# Reshaping a nanobody against a Microbacteriaceae transcriptional regulator

A tryptophan, with its broad indole ring, sits on a strand of this transcriptional regulator from Microbacteriaceae. The site around it includes helical residues, a short acidic loop and a longer loop containing alanine and glycine. The binder was a 121-residue nanobody (VHH), numbered here sequentially along its chain. Every structure and binding effect described was computed, not measured.

Target sequence: MAEAAFDELIHAPARLRICGILRRVDQIDFTVLRDTLGIADASLSKHLRALADTGYVSSRKASSAGRTDRRQLTWLTLTPTGRRAFDGHVAALAEIAGEASPQGEAPTGASISAGPVP

Starting nanobody: QVQLVESGGGSVQAGGSLRLSCAASGYTYSINYMAWFRQAPGKGDERVAVIISSLDITNYADSVKGRFTISQDNAKNTVYLQMNSLKPEDTALYYCASPSTSPDDDPYANWGQGTQVTVSS

Predicted complex (target, then binder):
Amino acid sequence: MAEAAFDELIHAPARLRICGILRRVDQIDFTVLRDTLGIADASLSKHLRALADTGYVSSRKASSAGRTDRRQLTWLTLTPTGRRAFDGHVAALAEIAGEASPQGEAPTGASISAGPVP
Amino acid sequence: QVQLVESGGGSVQAGGSLRLSCAASGYTYSINYMAWFRQAPGKGDERVAVIISSLDITNYADSVKGRFTISQDNAKNTVYLQMNSLKPEDTALYYCASPSTSPDDDPYANWGQGTQVTVSS
């Protein structure tokens, strides 16, 4: 369970989509992520750098051009910190949207007065 | 200890169609991210299609967009590549790969041996 915590970095539309995709895979390569988002290389690189600088995303290069090592792809992963931040951001959005889960926490005061029938 | 086994290759005239299959055998694992590669004679490998079934994401190389379709059988660990409007340039050994489930391992830890596709003009 993630505590709701609105995250300004993640809330940008592109970074929200990036984190949403990364949250649901173990890893994804740069090219597939870029094409899925429909954005330019430079734009994706800038967003990934911002997320990496905050520790939310990690990347590594690995051979994926077949069984040779001549061409490498950049593989992307949401870190444990990034997963918690994204889940907390989603919970915060749910609160903003009026979803029931955060509102289901304790009502203060005596709400049991509806029990006795007059 | 997963083995990926491709099938469905063969010879076809230009303009024809073939459907390749990639089935996992041996150790059971979830196929959530699969890729098809090809290697033409005297050329390097090319990744032609990717499927991430958990997200309904597919991705294609420009050379095959609109002609090839990758799909997956939800009940089985089998991924398909439907190849339509085949050209002689599509002649290659086609093989599938799956990423490791660990982010610390090689992203493609499982490789098939491949199935030959030959397109005659």

In the starting model, the binder's Tyr33, Pro107 and Tyr108 lay against that tryptophan, the target's Trp75. CDR2 covered the target's Ile21, Val25, Ile28 and Val32, while framework Arg47 formed a salt bridge with the target's Asp29. Each mutant was built from, and compared with, the best design so far, called the incumbent.

## Mutant 1

With p.Leu55Val and p.Asp105His, the nanobody was predicted to bind better than the starting design. In CDR2, the shorter Val55 gave up the target's Ile21 but still rested on Arg24 and Val25. In CDR3, His105 removed a negative charge and kept the backbone hydrogen bond to the target's Arg60. The contacts did not explain the gain, and both substitutions were carried forward.

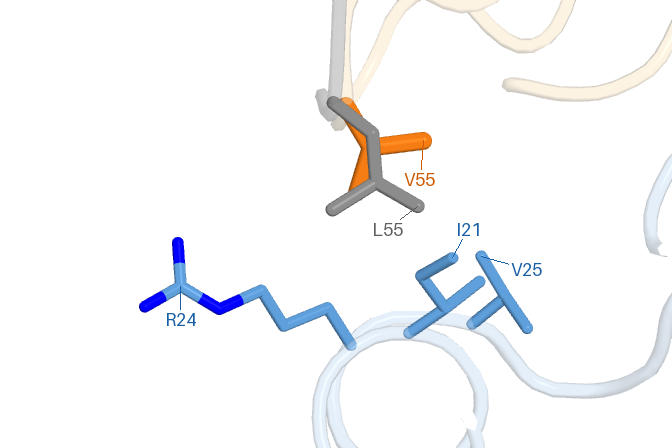
The p.Leu55Val substitution beside the target's Ile21, Arg24 and Val25, with the old side chain gray, the new one orange and target residues blue. Here and below, any dashes link polar atoms that lie close in one sampled model; the discussion ignores those that don't recur across predictions.

## Mutant 2

The pair p.Val55Leu and p.Asp56Gly scored below the incumbent. Leu55 reached only the target residues that valine already touched, and neighboring position 56 had no stable contact either way. Framework Phe37 and Asp45 lost their packing on the target's Ala65–Gly66 loop, which may have outweighed small gains elsewhere.

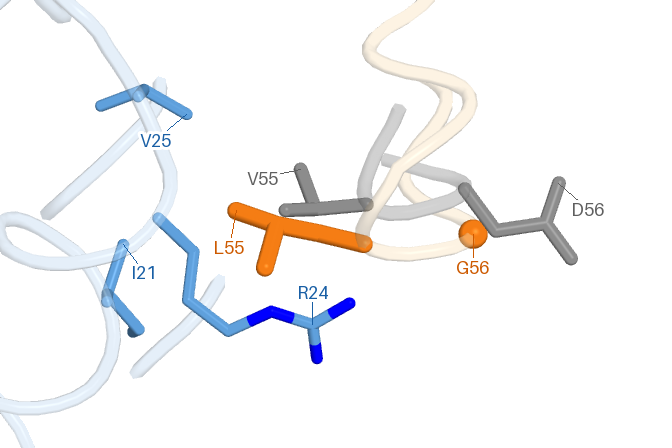
The p.Val55Leu and p.Asp56Gly substitutions with the target's Ile21, Arg24 and Val25.

## Mutant 3

Combining p.Val55Leu with p.Pro107Ile gave a mutant inferior by the score. Leucine again added no contact. In CDR3, Ile107 stayed on the target's Trp75 and traded Gln27 for Arg60 and Ala62. A larger hydrocarbon may suit this partly polar patch poorly, though Leu55 could also have been responsible.

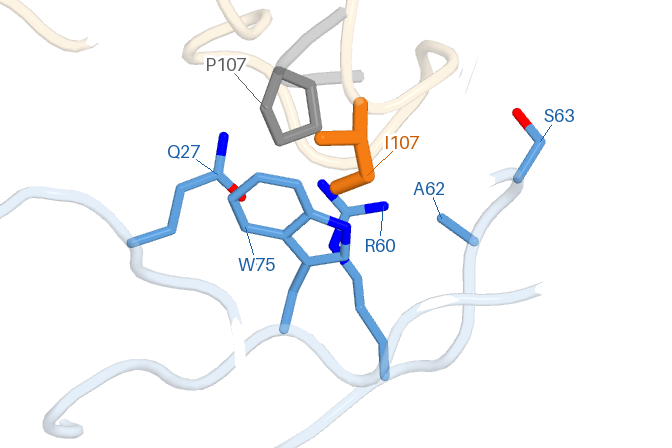
The p.Pro107Ile substitution among the target's Gln27, Arg60, Ala62, Ser63 and Trp75.

## Mutant 4

The CDR3 substitutions p.Pro99Ile and p.Thr101Arg together scored above the incumbent. Neither original residue had held a lasting contact. Ile99 now packed against the target's Gln27 and Trp75, while Arg101 brought a positive charge just within reach of its Asp26. Added burial, charge complementarity or both may have helped, and this mutant became the incumbent.

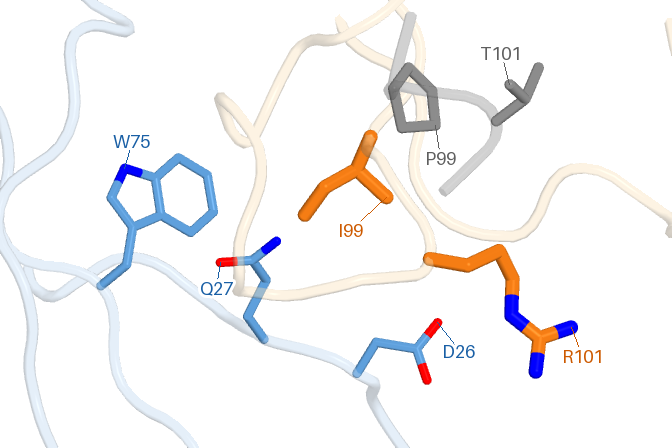
The p.Pro99Ile and p.Thr101Arg substitutions near the target's Asp26, Gln27 and Trp75.

## Mutant 5

Introducing p.Tyr33Arg and p.Ile99Tyr made predicted binding worse. In CDR1, Arg33 exchanged packing on the target's Ile28 and Trp75 for a hydrogen bond to the Gln27 backbone. Tyr99 also left Trp75, lying against the target's Asp26 and Gln27 and hydrogen-bonding to the former. The new polar bonds apparently did not repay uncovering the indole at both positions.

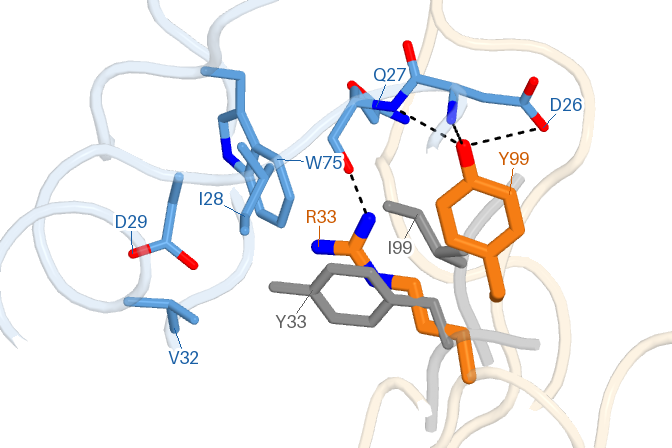
The p.Tyr33Arg and p.Ile99Tyr substitutions with the target's Asp26, Gln27, Ile28, Asp29, Val32 and Trp75.

## Mutant 6

A mutant carrying p.Tyr33Asp and p.Pro103Met scored about level with the incumbent, which was retained. Asp33 lost the tyrosine's packing and found no replacement. In CDR3, Met103 gave up a backbone hydrogen bond to the target's Arg60 but lay across Gln27, Arg60 and Thr77. Either the effects cancelled or Tyr33 mattered less than its contacts suggested.

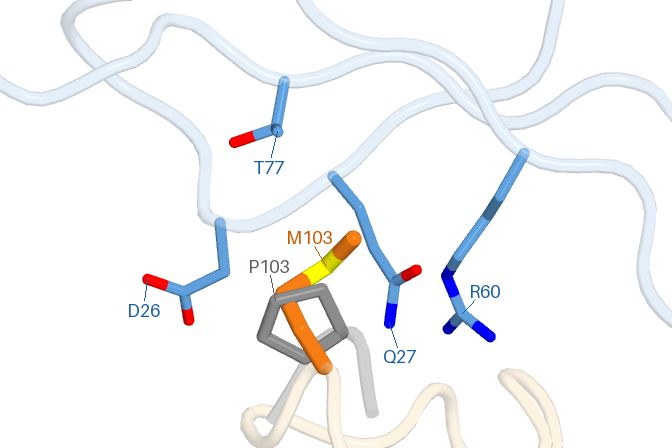
The p.Pro103Met substitution beside the target's Asp26, Gln27, Arg60 and Thr77.

## Mutant 7

With p.Ile52Ala and p.Ile57Pro in CDR2, the design was predicted to bind far worse. Ile52 had covered the target's Ile28, and Ile57 its Ile21 and Thr36; neither replacement kept a stable contact. The binder's Ser54 and Val55 also lost contacts around the target's Arg24. Shrinking one hydrophobic side chain while constraining the backbone with proline probably unseated the loop.

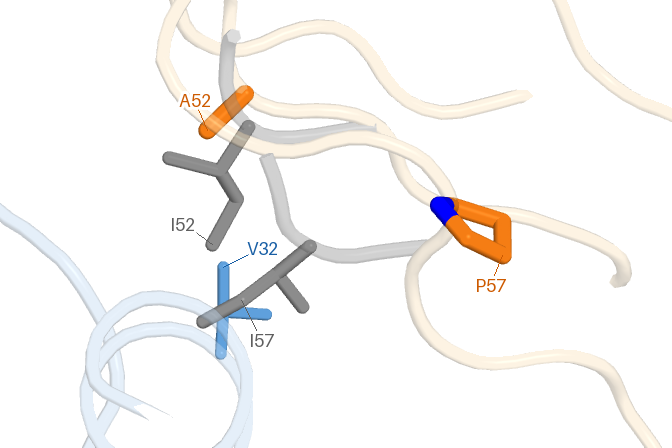
The p.Ile57Pro and p.Ile52Ala substitutions near the target's Val32, with the old binder laid onto the new pose.

## Mutant 8

The substitutions p.Ser54Thr and p.Asp106Tyr left predicted binding essentially unchanged, and neither was kept. Thr54 still hydrogen-bonded to the backbone of the target's Arg24, although its own backbone no longer bonded to that residue. In CDR3, Asp106 had only grazed the target's Ser63, whereas tyrosine packed on Ala65. The binder's His105 lost its bond to the target's Arg60, perhaps offsetting that gain.

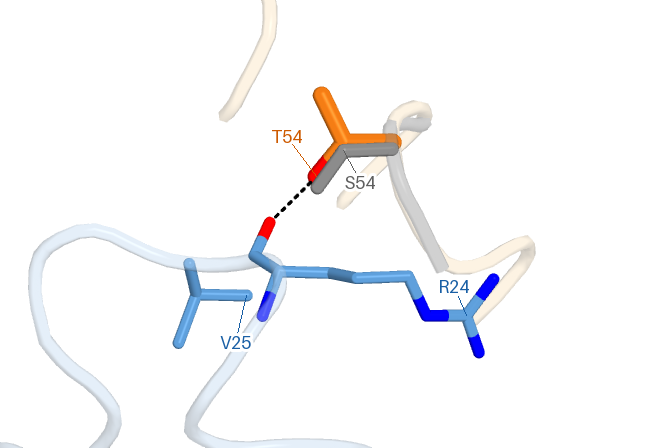
The p.Ser54Thr substitution next to the target's Arg24 and Val25.

## Mutant 9

Together, p.Val55Glu and p.His105Glu were inferior by the score. Glu55 fell away from the target's Arg24 and Val25, forming no salt bridge despite the arginine. Glu105 preserved the backbone bond to the target's Arg60. Lost nonpolar packing at 55 was a plausible cause, although restoring an acid at 105 may have contributed.

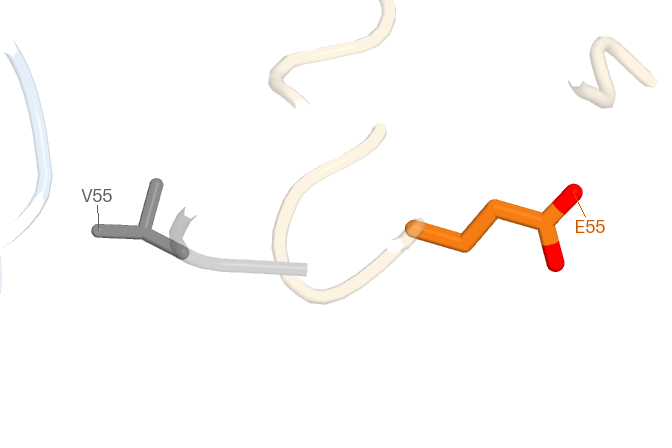
The p.Val55Glu substitution, with the old binder laid onto the new pose and no target residue close enough to draw.

## Mutant 10

The conservative pair p.Ile57Val and p.Ile99Leu scored much like the incumbent and was set aside. Val57, one carbon shorter, lost the target's Ile21 and only brushed Val32 and Thr36. Leu99 reproduced isoleucine's packing on the target's Gln27 and Trp75. Both positions appeared to tolerate a similar aliphatic side chain.

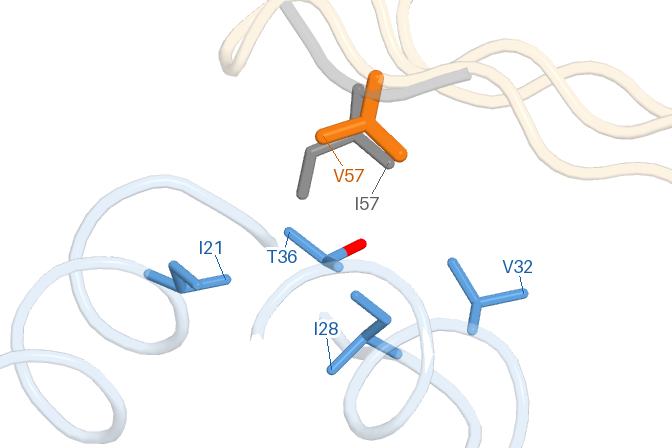
The p.Ile57Val substitution among the target's Ile21, Ile28, Val32 and Thr36.

## Mutant 11

Pairing p.Val55Leu with p.Arg101Val put the design far below the incumbent. Leu55 kept valine's partners, while Val101 pressed against the target's Asp26, offering that carboxylate neither charge nor a hydrogen bond. The nanobody shifted, gaining a salt bridge from its Asp106 to the target's Arg60 but losing framework packing on Ala65 and Gly66. The drop exceeded those of earlier Leu55 mutants, which cast suspicion on Val101.

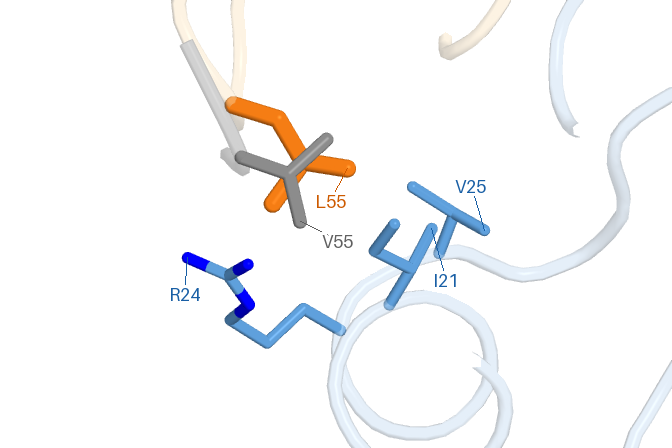
The p.Val55Leu substitution with the target's Ile21, Arg24 and Val25.

## Mutant 12

For p.Ser54Thr with p.Arg101His, the score was roughly unchanged, so the incumbent stood. Thr54 preserved serine's hydrogen bonding with the target's Arg24. His101 hydrogen-bonded to the target's Asp26, which arginine had only skimmed. This suggested that a polar partner for the aspartate could suffice without arginine's full charge.

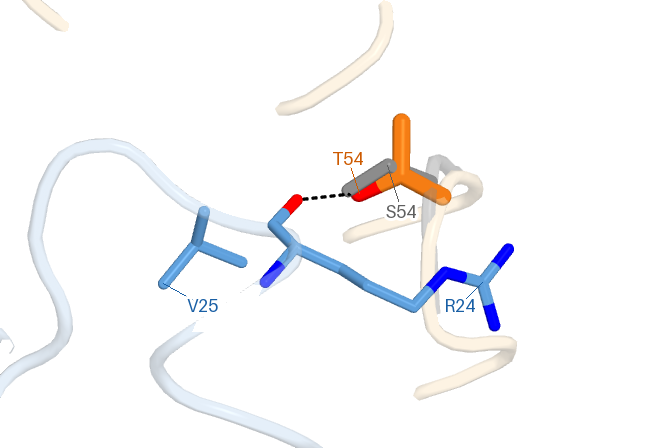
The p.Ser54Thr substitution alongside the target's Arg24 and Val25.

## Mutant 13

The combination of p.Tyr33Arg and p.Val55Leu was predicted to bind worse. Arg33 left the target's Ile28 and Trp75 for Val25 and the Gln27 backbone, and Leu55 gained nothing. The binder's Ser54 lost a bond to the target's Arg24, and Ile99 slipped off Gln27. Both substitutions had appeared in lower-scoring mutants, so neither could be singled out.

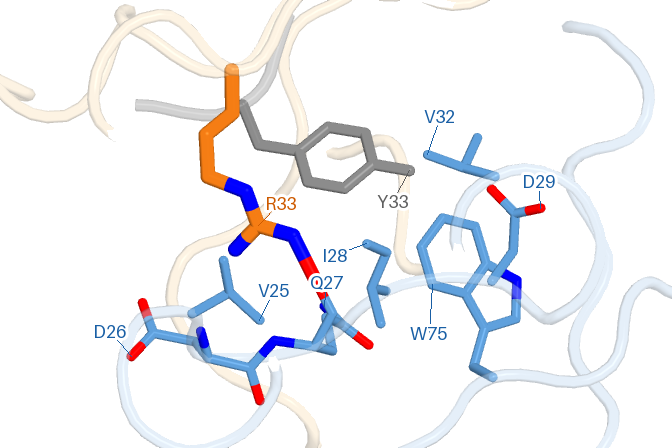
The p.Tyr33Arg substitution near the target's Val25, Asp26, Gln27, Ile28, Asp29, Val32 and Trp75.

## Mutant 14

Two arginines, from p.Tyr33Arg and p.Asn59Arg, proved far inferior by the score. Arg33 had no settled contact. In CDR2, Asn59 had packed on the target's Val32 and hydrogen-bonded to Asp35; Arg59 instead lay along Asp35 and bonded to Thr36. The pose moved, and framework Phe37 came off the target's Ala65–Gly66 loop. Accommodating the long side chains may have displaced the nanobody.

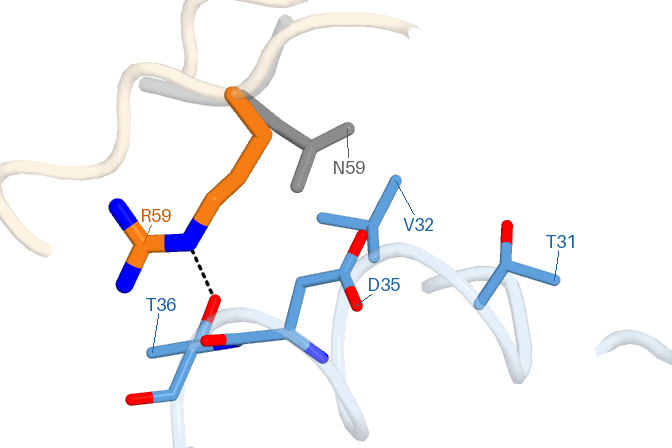
The p.Asn59Arg substitution by the target's Thr31, Val32, Asp35 and Thr36.

## Mutant 15

After p.Val55Gly and p.Pro103Glu, predicted binding was much worse. Without a side chain, Gly55 lost the target's Arg24 and Val25, and the adjacent Ser54 lost a hydrogen bond. Glu103 forfeited proline's backbone bond and only grazed the target's Arg60 and Thr77. Methionine had surrendered that bond without a net penalty but had added packing, so the missing packing at both positions was a likelier cause.

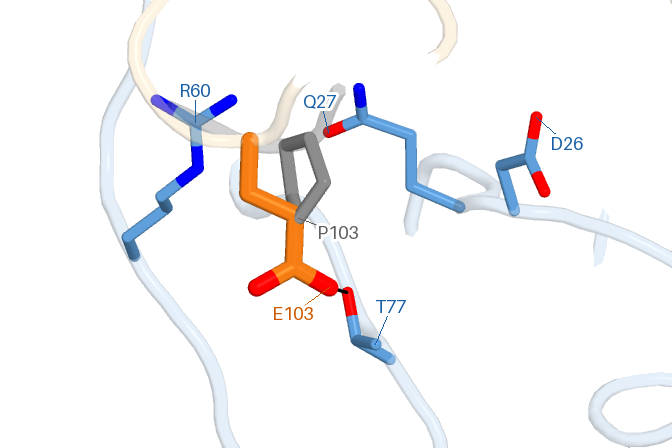
The p.Pro103Glu substitution near the target's Asp26, Gln27, Arg60 and Thr77.

## Mutant 16

The adjacent substitutions p.Asp106Ser and p.Pro107Asn were superior by the score. Position 106 stayed peripheral, with serine just brushing the target's Arg60. Asn107 replaced proline's packing on the target's Gln27, Ala62 and Trp75 with hydrogen bonds to Gln27, Arg60 and the Ser63 backbone. An amide can both donate and accept such bonds, which may have suited this patch, although serine's share was not isolated. Both substitutions were kept.

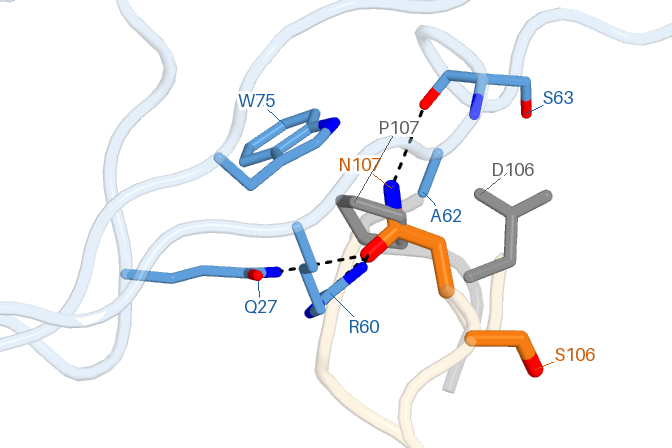
The p.Pro107Asn and p.Asp106Ser substitutions among the target's Gln27, Arg60, Ala62, Ser63 and Trp75.

## The resulting design

Mutant 16 was the best overall and scored far above the start, with a confidently predicted interface. It carried p.Leu55Val, p.Pro99Ile, p.Thr101Arg, p.Asp105His, p.Asp106Ser and p.Pro107Asn. In this model, Arg101 formed a salt bridge with the target's Asp26, Ile99 had moved to the target's Ala65, and Tyr33 remained on Trp75.

Final nanobody: QVQLVESGGGSVQAGGSLRLSCAASGYTYSINYMAWFRQAPGKGDERVAVIISSVDITNYADSVKGRFTISQDNAKNTVYLQMNSLKPEDTALYYCASISRSPDHSNYANWGQGTQVTVSS

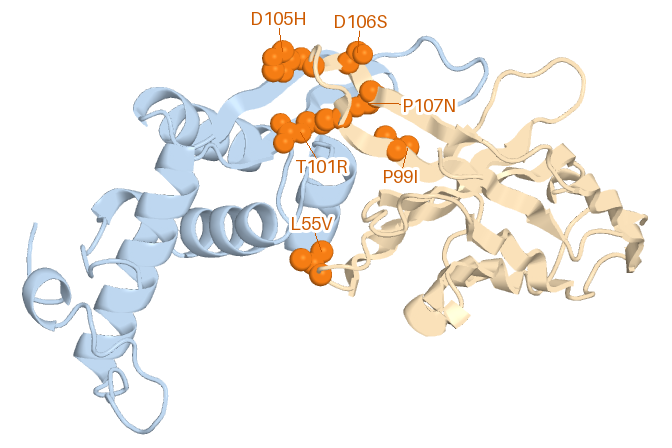
The whole final complex, with the target pale blue, the binder pale orange and side chains that differ from the start shown as orange spheres.

## What this target wants from a binder

Because substitutions came in pairs, preferences at single positions remained inferences. In CDR2, the predictions favored aliphatic side chains at 52, 55 and 57 over the target's Ile21, Val25 and Ile28, with compact valine at 55. They tolerated serine or threonine at 54, facing the target's Arg24, and favored keeping Asn59 by its Asp35.

In CDR3, they favored isoleucine or leucine at 99, arginine or histidine at 101 opposite the target's Asp26, and asparagine at 107 between its Gln27, Arg60 and Ser63. Position 105 bonded through its backbone, and 106 seemed permissive. The best model also retained the framework's Arg47 salt bridge to the target's Asp29 and its hold on the Ser64–Thr68 loop.

The predictions argued against arginine at 33 or 59, leucine, glutamate or glycine at 55, valine at 101, and alanine at 52 combined with proline at 57. New local contacts were no guarantee of better predicted binding, especially when CDR2 or the framework lost its seat on the target.